How does a small protein grip a site made of short stretches of strand surrounded by loops, where aromatic rings sit beside charges of both signs? That was the problem posed by a DUF1826 domain-containing protein from Rhizorhabdus, and the starting point was a 74-residue minibinder. Nothing was measured: all structures and effects on binding were computed.

Target sequence: MAPVLSIAPAALSPPVARGSSEAVLSTITDQDVQLALWQRPRPFALAPLDRLDPASIADIDVEIAVAALCDGVARAIDDAGPGYAPVRTALIAEVAARATGFAALFPAPCLRLRLEVVQTNACWKFHMDYVRARLIATLSGRGTEWCLADRTDPIERMTAGEVAIFKGHMLVDEPRILHRSPPIDGSGETRLLLAIDPVTPDRHQIA

Starting binder: MIRFAFYREDDPSQPDADRDLEPGDLVEALFPDDRTGFTVIPRLRVLKVVPGRYYQLYGDGKVYVVPLRYVRRA

Computed backbone of the complex, before any changes:
Amino acid sequence: MAPVLSIAPAALSPPVARGSSEAVLSTITDQDVQLALWQRPRPFALAPLDRLDPASIADIDVEIAVAALCDGVARAIDDAGPGYAPVRTALIAEVAARATGFAALFPAPCLRLRLEVVQTNACWKFHMDYVRARLIATLSGRGTEWCLADRTDPIERMTAGEVAIFKGHMLVDEPRILHRSPPIDGSGETRLLLAIDPVTPDRHQIA
Amino acid sequence: MIRFAFYREDDPSQPDADRDLEPGDLVEALFPDDRTGFTVIPRLRVLKVVPGRYYQLYGDGKVYVVPLRYVRRA
């Protein structure tokens, strides 16, 4: 049976693309890529987020029309409370840039934008999200962890400021990359998590 | 004890908990946990059965990859 000998090239495609350029994020559109990871230092202007008082802001979880991303991001940050004031301009610029790039890769009329203060292990089990794709960045604190689905070792960890796009189960039948929030319960740590999803056009079919 | 979101090599001394699970079935994932004895994820639906290997289970917007022996009918 000669066909068995020709399987190896297809099995060698890595499910993760990583690089130091923003351009790496566009590799997420390749069929074999389930994680695109932009490895960069956090923009310096965001460093004051490490001193953010969680009580001074509300979590953000909003839908924003792609046609109005910059204004929508600015409004969401302003509505969250005064705690973002020291980094307002830099935070709006960063979030709007990530949302704009993401919308170009996953077209939709709206995005769901979340910016959340996390102090617990809310998503501590490795999973894949039931979406088309999700952009994830930790803007302050311990980064999101990920692994290959077929083994526990190594567990990889993103650093603050790095940007990932994870494909979700709407596009992936067999998960090869899984992720979780780091297990920080009881540590006293606080994380600031950015998550961006495309909003599906038919909300009545979501179970 | 390692908590899994993915399959690992099966222990041949551990039979499957329920061999007739089908997509749509209501289940729970039961993980051994050194600190508490078990960690349970309740109220999951079977999304896909990968025979001899694992289930894909769905709940709360998430898909978990869970070895056969850690899943039981709810």

In the starting model, the binder's Gly61 and Val63 formed backbone hydrogen bonds with the target's Tyr130 and Met128, respectively, laying the binder's fourth strand along a target strand.

The first variant combined F6Q and K62Y, and predicted binding was weaker. Binder Phe6, in a loop, had no stable contact, whereas Lys62 on the fourth strand had rested against target Cys123 and His127. A rigid ring may have fitted there less well than a flexible lysine, but the variant could not be placed reliably on the target. The starting design was kept.

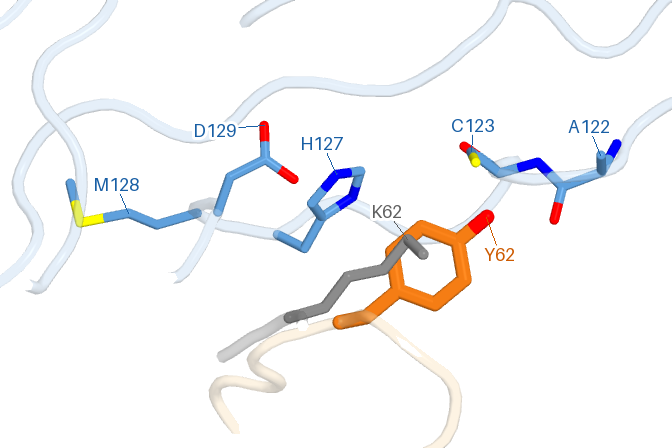
K62Y near target Cys123 and His127, with the old side chain in gray, the new in orange and target residues in blue. Dashes in these pictures mark polar contacts in a single prediction; the text goes by what most predictions agree on, which may be fewer bonds.

With S13T and Q14F, predicted binding was much weaker. Neither binder loop residue had made a lasting contact, and no trustworthy arrangement emerged afterwards. The contacts did not explain the loss.

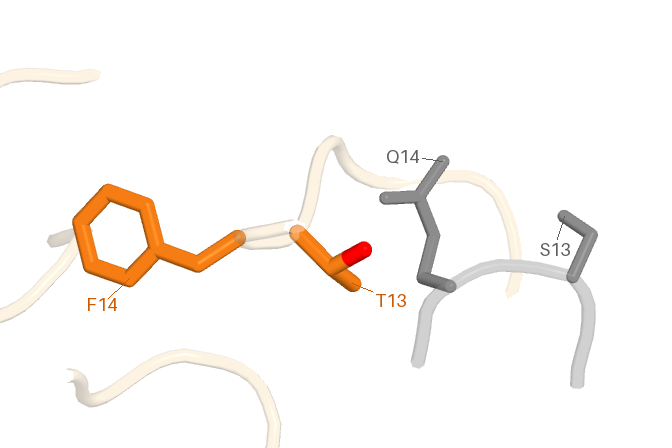
S13T and Q14F, with no target residue near enough to be drawn.

Next came F6E, P42D and K48A, which strengthened predicted binding. The binder shifted, and its new Glu6 lay against target Phe126. On its second strand, Asp42 found no regular partner, Thr39 left target Lys125, and Ala48 gave up the lysine's salt bridge to target Asp173. No single substitution could be credited, and all three went into the best design so far.

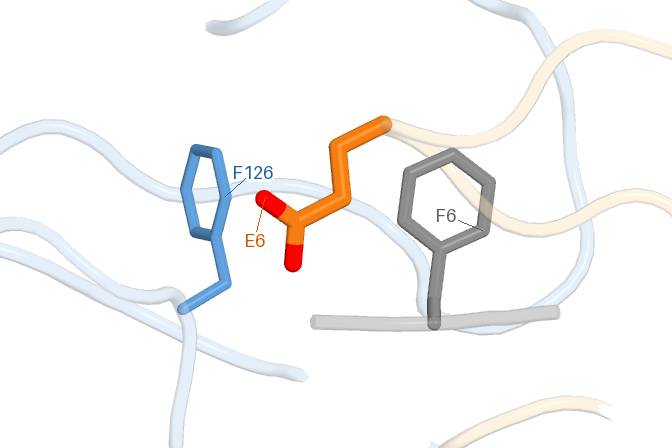
F6E beside target Phe126.

Predicted binding became much weaker with E6K, Y58E and Y64L. The binder's Glu6 had touched target Phe126, its Tyr58 had lain against Tyr130, and its Tyr64 against Lys125 and His127. Removing two aromatic rings plausibly cost much of that packing, although the charge reversal could also have contributed, and the new complex was too uncertain to interpret.

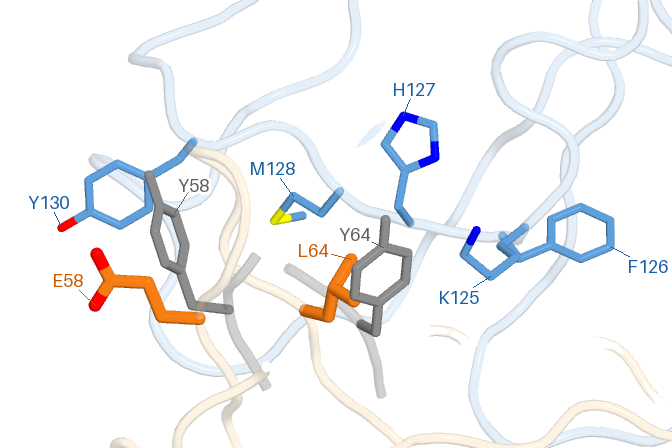
Y64L and Y58E near target Lys125, His127 and Tyr130.

Pairing Q56L with K62Y also gave much weaker predicted binding. Gln56, on the binder's third strand, had hydrogen-bonded to target His169 and the backbone of Asp173 while touching Pro175. A leucine side chain can make neither bond. That was a likely cost, but binder Lys62 was replaced too, and there was no dependable structure to inspect.

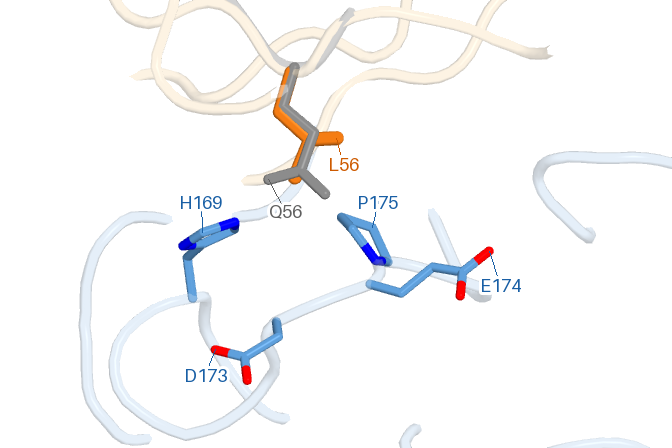
Q56L among target His169, Asp173 and Pro175.

The variant carrying R19E and V40E was predicted to bind more strongly. Binder Glu19 stayed out of the interface. On the second strand, however, where Val40 had been idle, Glu40 lay against target Trp124, hydrogen-bonded to it and formed a salt bridge with Lys125. A carboxylate suits an indole donor next to a positive charge, making this the likelier source of the gain. The binder also moved, bringing its Phe31 onto Trp124 and taking its Glu6 off Phe126. Both substitutions were carried forward.

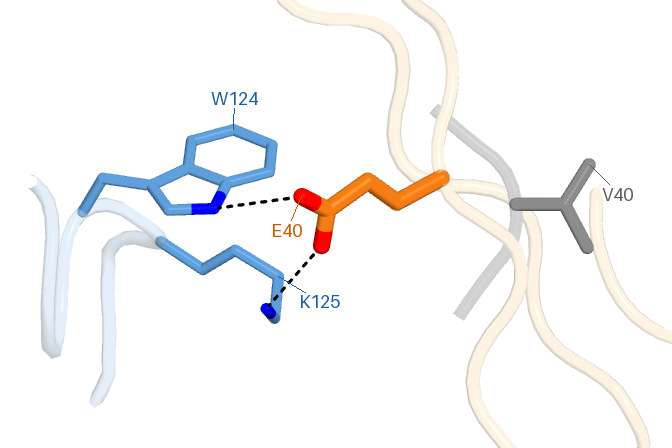
V40E beside target Trp124 and Lys125.

F31L and T36D together weakened predicted binding. Phe31, on the binder's first strand, had covered both Trp124 and Lys125 of the target, but the smaller leucine reached only the lysine. Binder position 36 made no persistent contact before or after. Losing the contact between rings may have mattered, though the binder also shifted and its Arg35 left target Pro183.

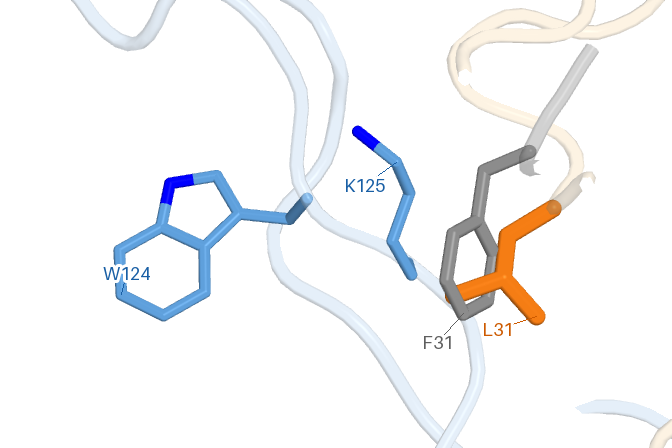
F31L next to target Trp124 and Lys125.

For E6R, R35D and V63Y, the prediction was much weaker binding. Binder Val63 had combined its backbone pairing with side-chain contacts to target Tyr130 and His169, and tyrosine may have been too bulky there. The other two substitutions reversed loop charges: Arg35 had formed a salt bridge with target Glu145, while Glu6 had only grazed target Arg151. With no credible placement, the causes could not be separated.

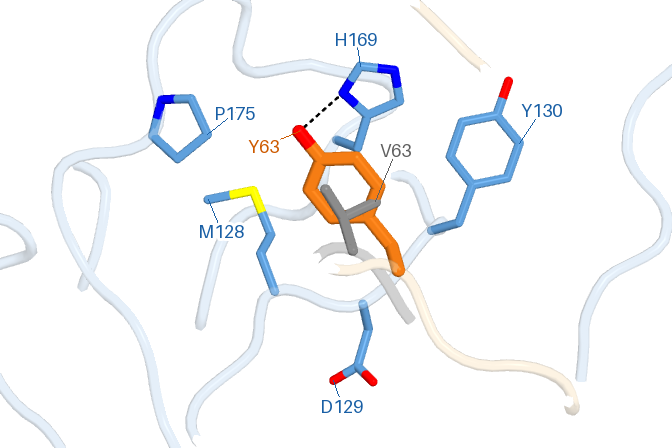
V63Y near target Met128, Tyr130 and His169.

E40D with V65Y left predicted binding essentially unchanged. Binder Asp40 kept the salt bridge to target Lys125 but lost the hydrogen bond to Trp124. Where binder Val65 had touched target Pro175, tyrosine also reached Met128, His169 and Leu178 and hydrogen-bonded to the histidine. Nearby, binder Gln56 lost its bond to the Asp173 backbone. Gains and losses may have cancelled, and neither substitution was kept.

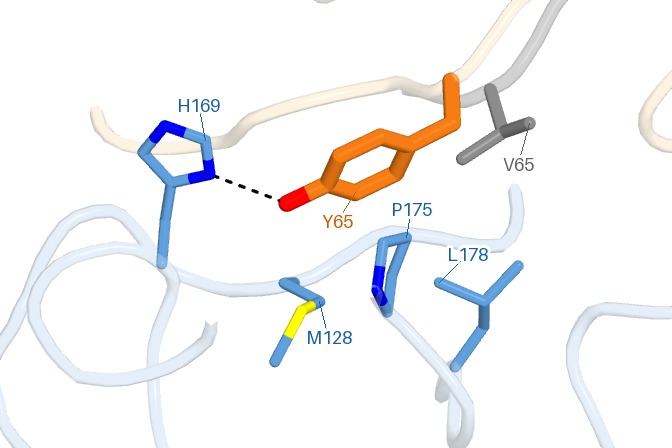
V65Y among target Met128, His169, Pro175 and Leu178.

When R8K was combined with V65S, predicted binding was far weaker. Binder Arg8 had lain outside the interface, so suspicion fell on position 65, where a small polar serine would be a poor partner for the nonpolar ring of target Pro175. The variant's own contacts could not be established.

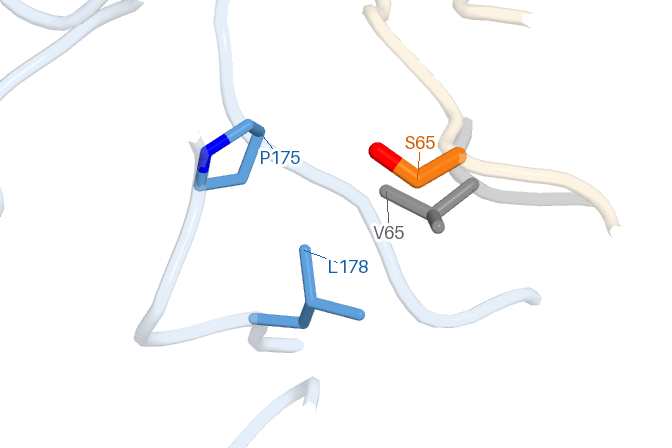
V65S near target Pro175 and Leu178.

A variant with F31H, P32S and E40N showed weaker predicted binding. Binder Phe31 and Glu40 had both engaged target Trp124 and Lys125, and Pro32 had brushed the tryptophan. None of the replacements held a contact. The binder moved, and its Asp42 lost a salt bridge that it had by then acquired with Lys125. Neutral asparagine and a smaller, more polar ring apparently served this patch less well.

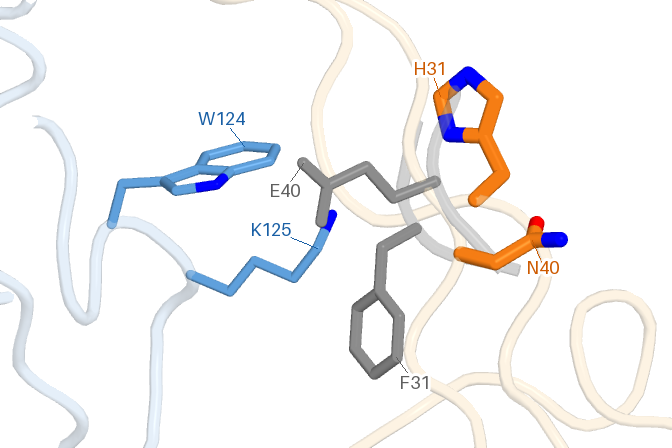
F31H and E40N beside target Trp124 and Lys125.

R35H and Y64S made predicted binding weaker. Binder His35 still touched target Pro183, but lacked both the arginine's salt bridge to Glu145 and its presumably repulsive approach to Arg180. Binder Ser64 merely skimmed target Phe126, where tyrosine had covered Lys125 and His127. Either substitution could have been responsible.

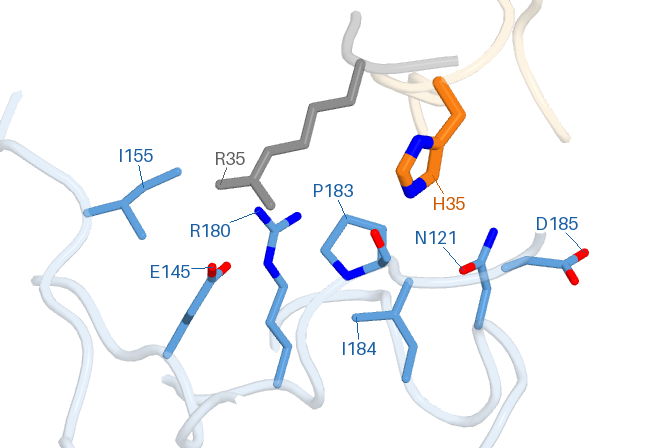
R35H near target Glu145, Arg180 and Pro183.

The adjacent substitutions Y64F and V65A gave far weaker predicted binding. Binder Phe64 preserved the tyrosine's contacts with target Lys125 and His127, whereas Ala65 no longer reached Pro175. Taken with the serine and tyrosine variants, this suggested that position 65 needed enough nonpolar bulk to meet the proline, although a role for the missing Tyr64 hydroxyl was not excluded.

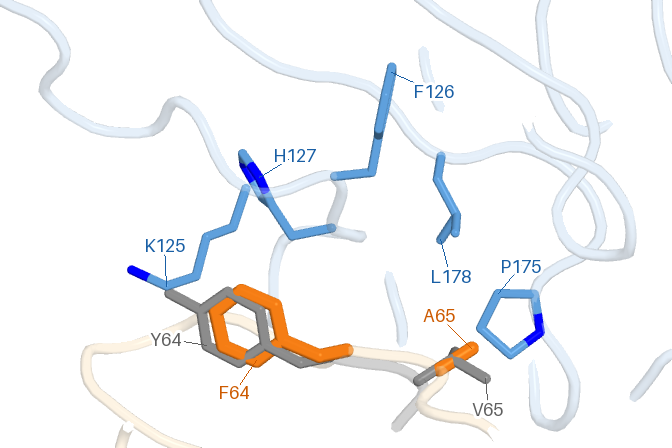
Y64F and V65A with target Lys125, His127, Pro175 and Leu178.

After D42W and Y64E, binding was predicted to be much weaker. Binder Trp42 touched target Lys125 but could not replace the aspartate's salt bridge. Binder Glu64 also stayed against that lysine, yet lost His127. Exchanging the places of an acid and an aromatic ring seemed to suit neither position.

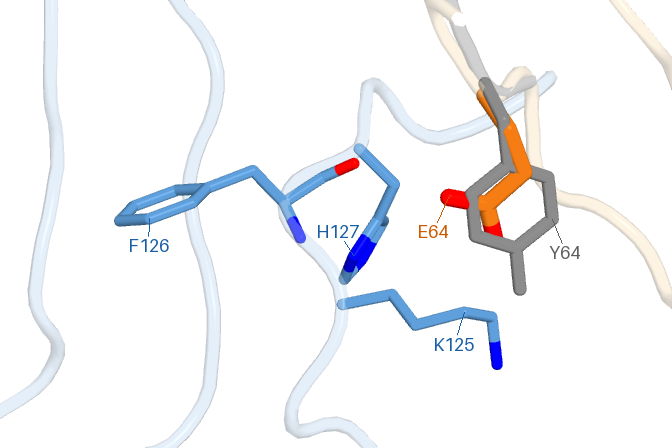
Y64E beside target Lys125, Phe126 and His127.

Introducing F38R and A48K made predicted binding stronger. Binder position 38 had no settled contact as either residue, while the restored Lys48 regained its salt bridge to target Asp173, and binder Glu40 added packing against Lys125. The recovered charge pair was the simplest explanation, hinting that the earlier K48A variant had improved despite losing it. Both substitutions were kept.

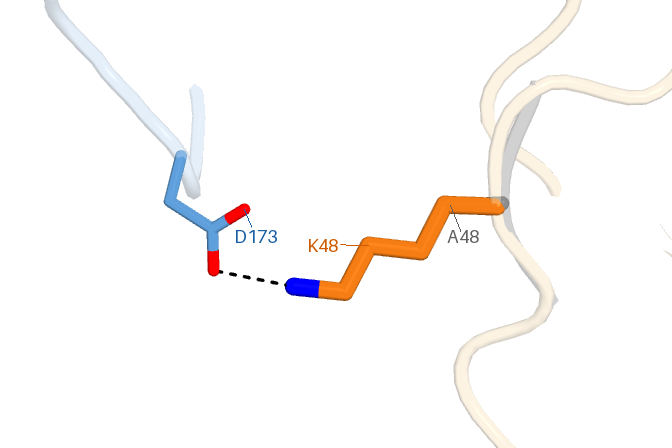
A48K beside target Asp173.

That variant was the best overall, with a confidently modelled interface and much stronger predicted binding than the start. It differed from the starting binder by F6E, R19E, F38R, V40E and P42D.

Final binder: MIRFAEYREDDPSQPDADEDLEPGDLVEALFPDDRTGRTEIDRLRVLKVVPGRYYQLYGDGKVYVVPLRYVRRA

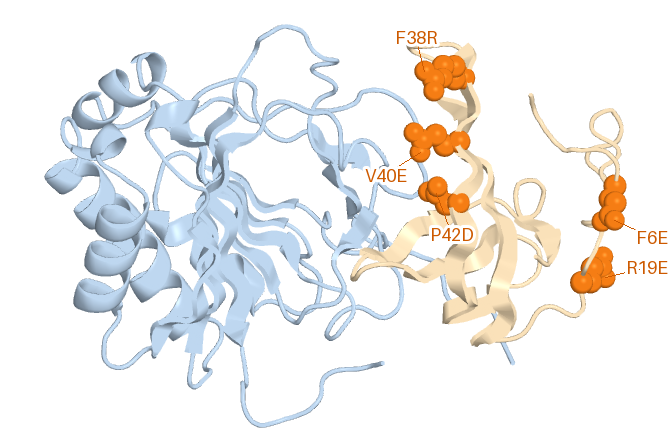
The final complex, with the target in pale blue, the binder in pale orange and side chains that differ from the start as orange spheres.

The predictions favored a binder that paired its backbone with target Met128 and Tyr130, through Val63 and Gly61, and surrounded that pairing with well-fitted side chains. These included aromatic Tyr58 against target Tyr130, Lys62 and aromatic Tyr64 against target His127, and a largely nonpolar residue at least as big as valine at position 65, against target Pro175. The target's Trp124 and Lys125 were best served by a ring at binder position 31 and acids at 40 and 42. Around target His169 and Asp173, the preference was for a hydrogen-bonding glutamine at 56 and a positive lysine at 48.

Because substitutions always came in groups, the warnings remained inferences. The predictions argued against shrinking binder position 65, removing the rings at 58 and 64, placing tyrosine at 62 or 63, making 56 nonpolar, and neutralizing the acids that faced target Lys125.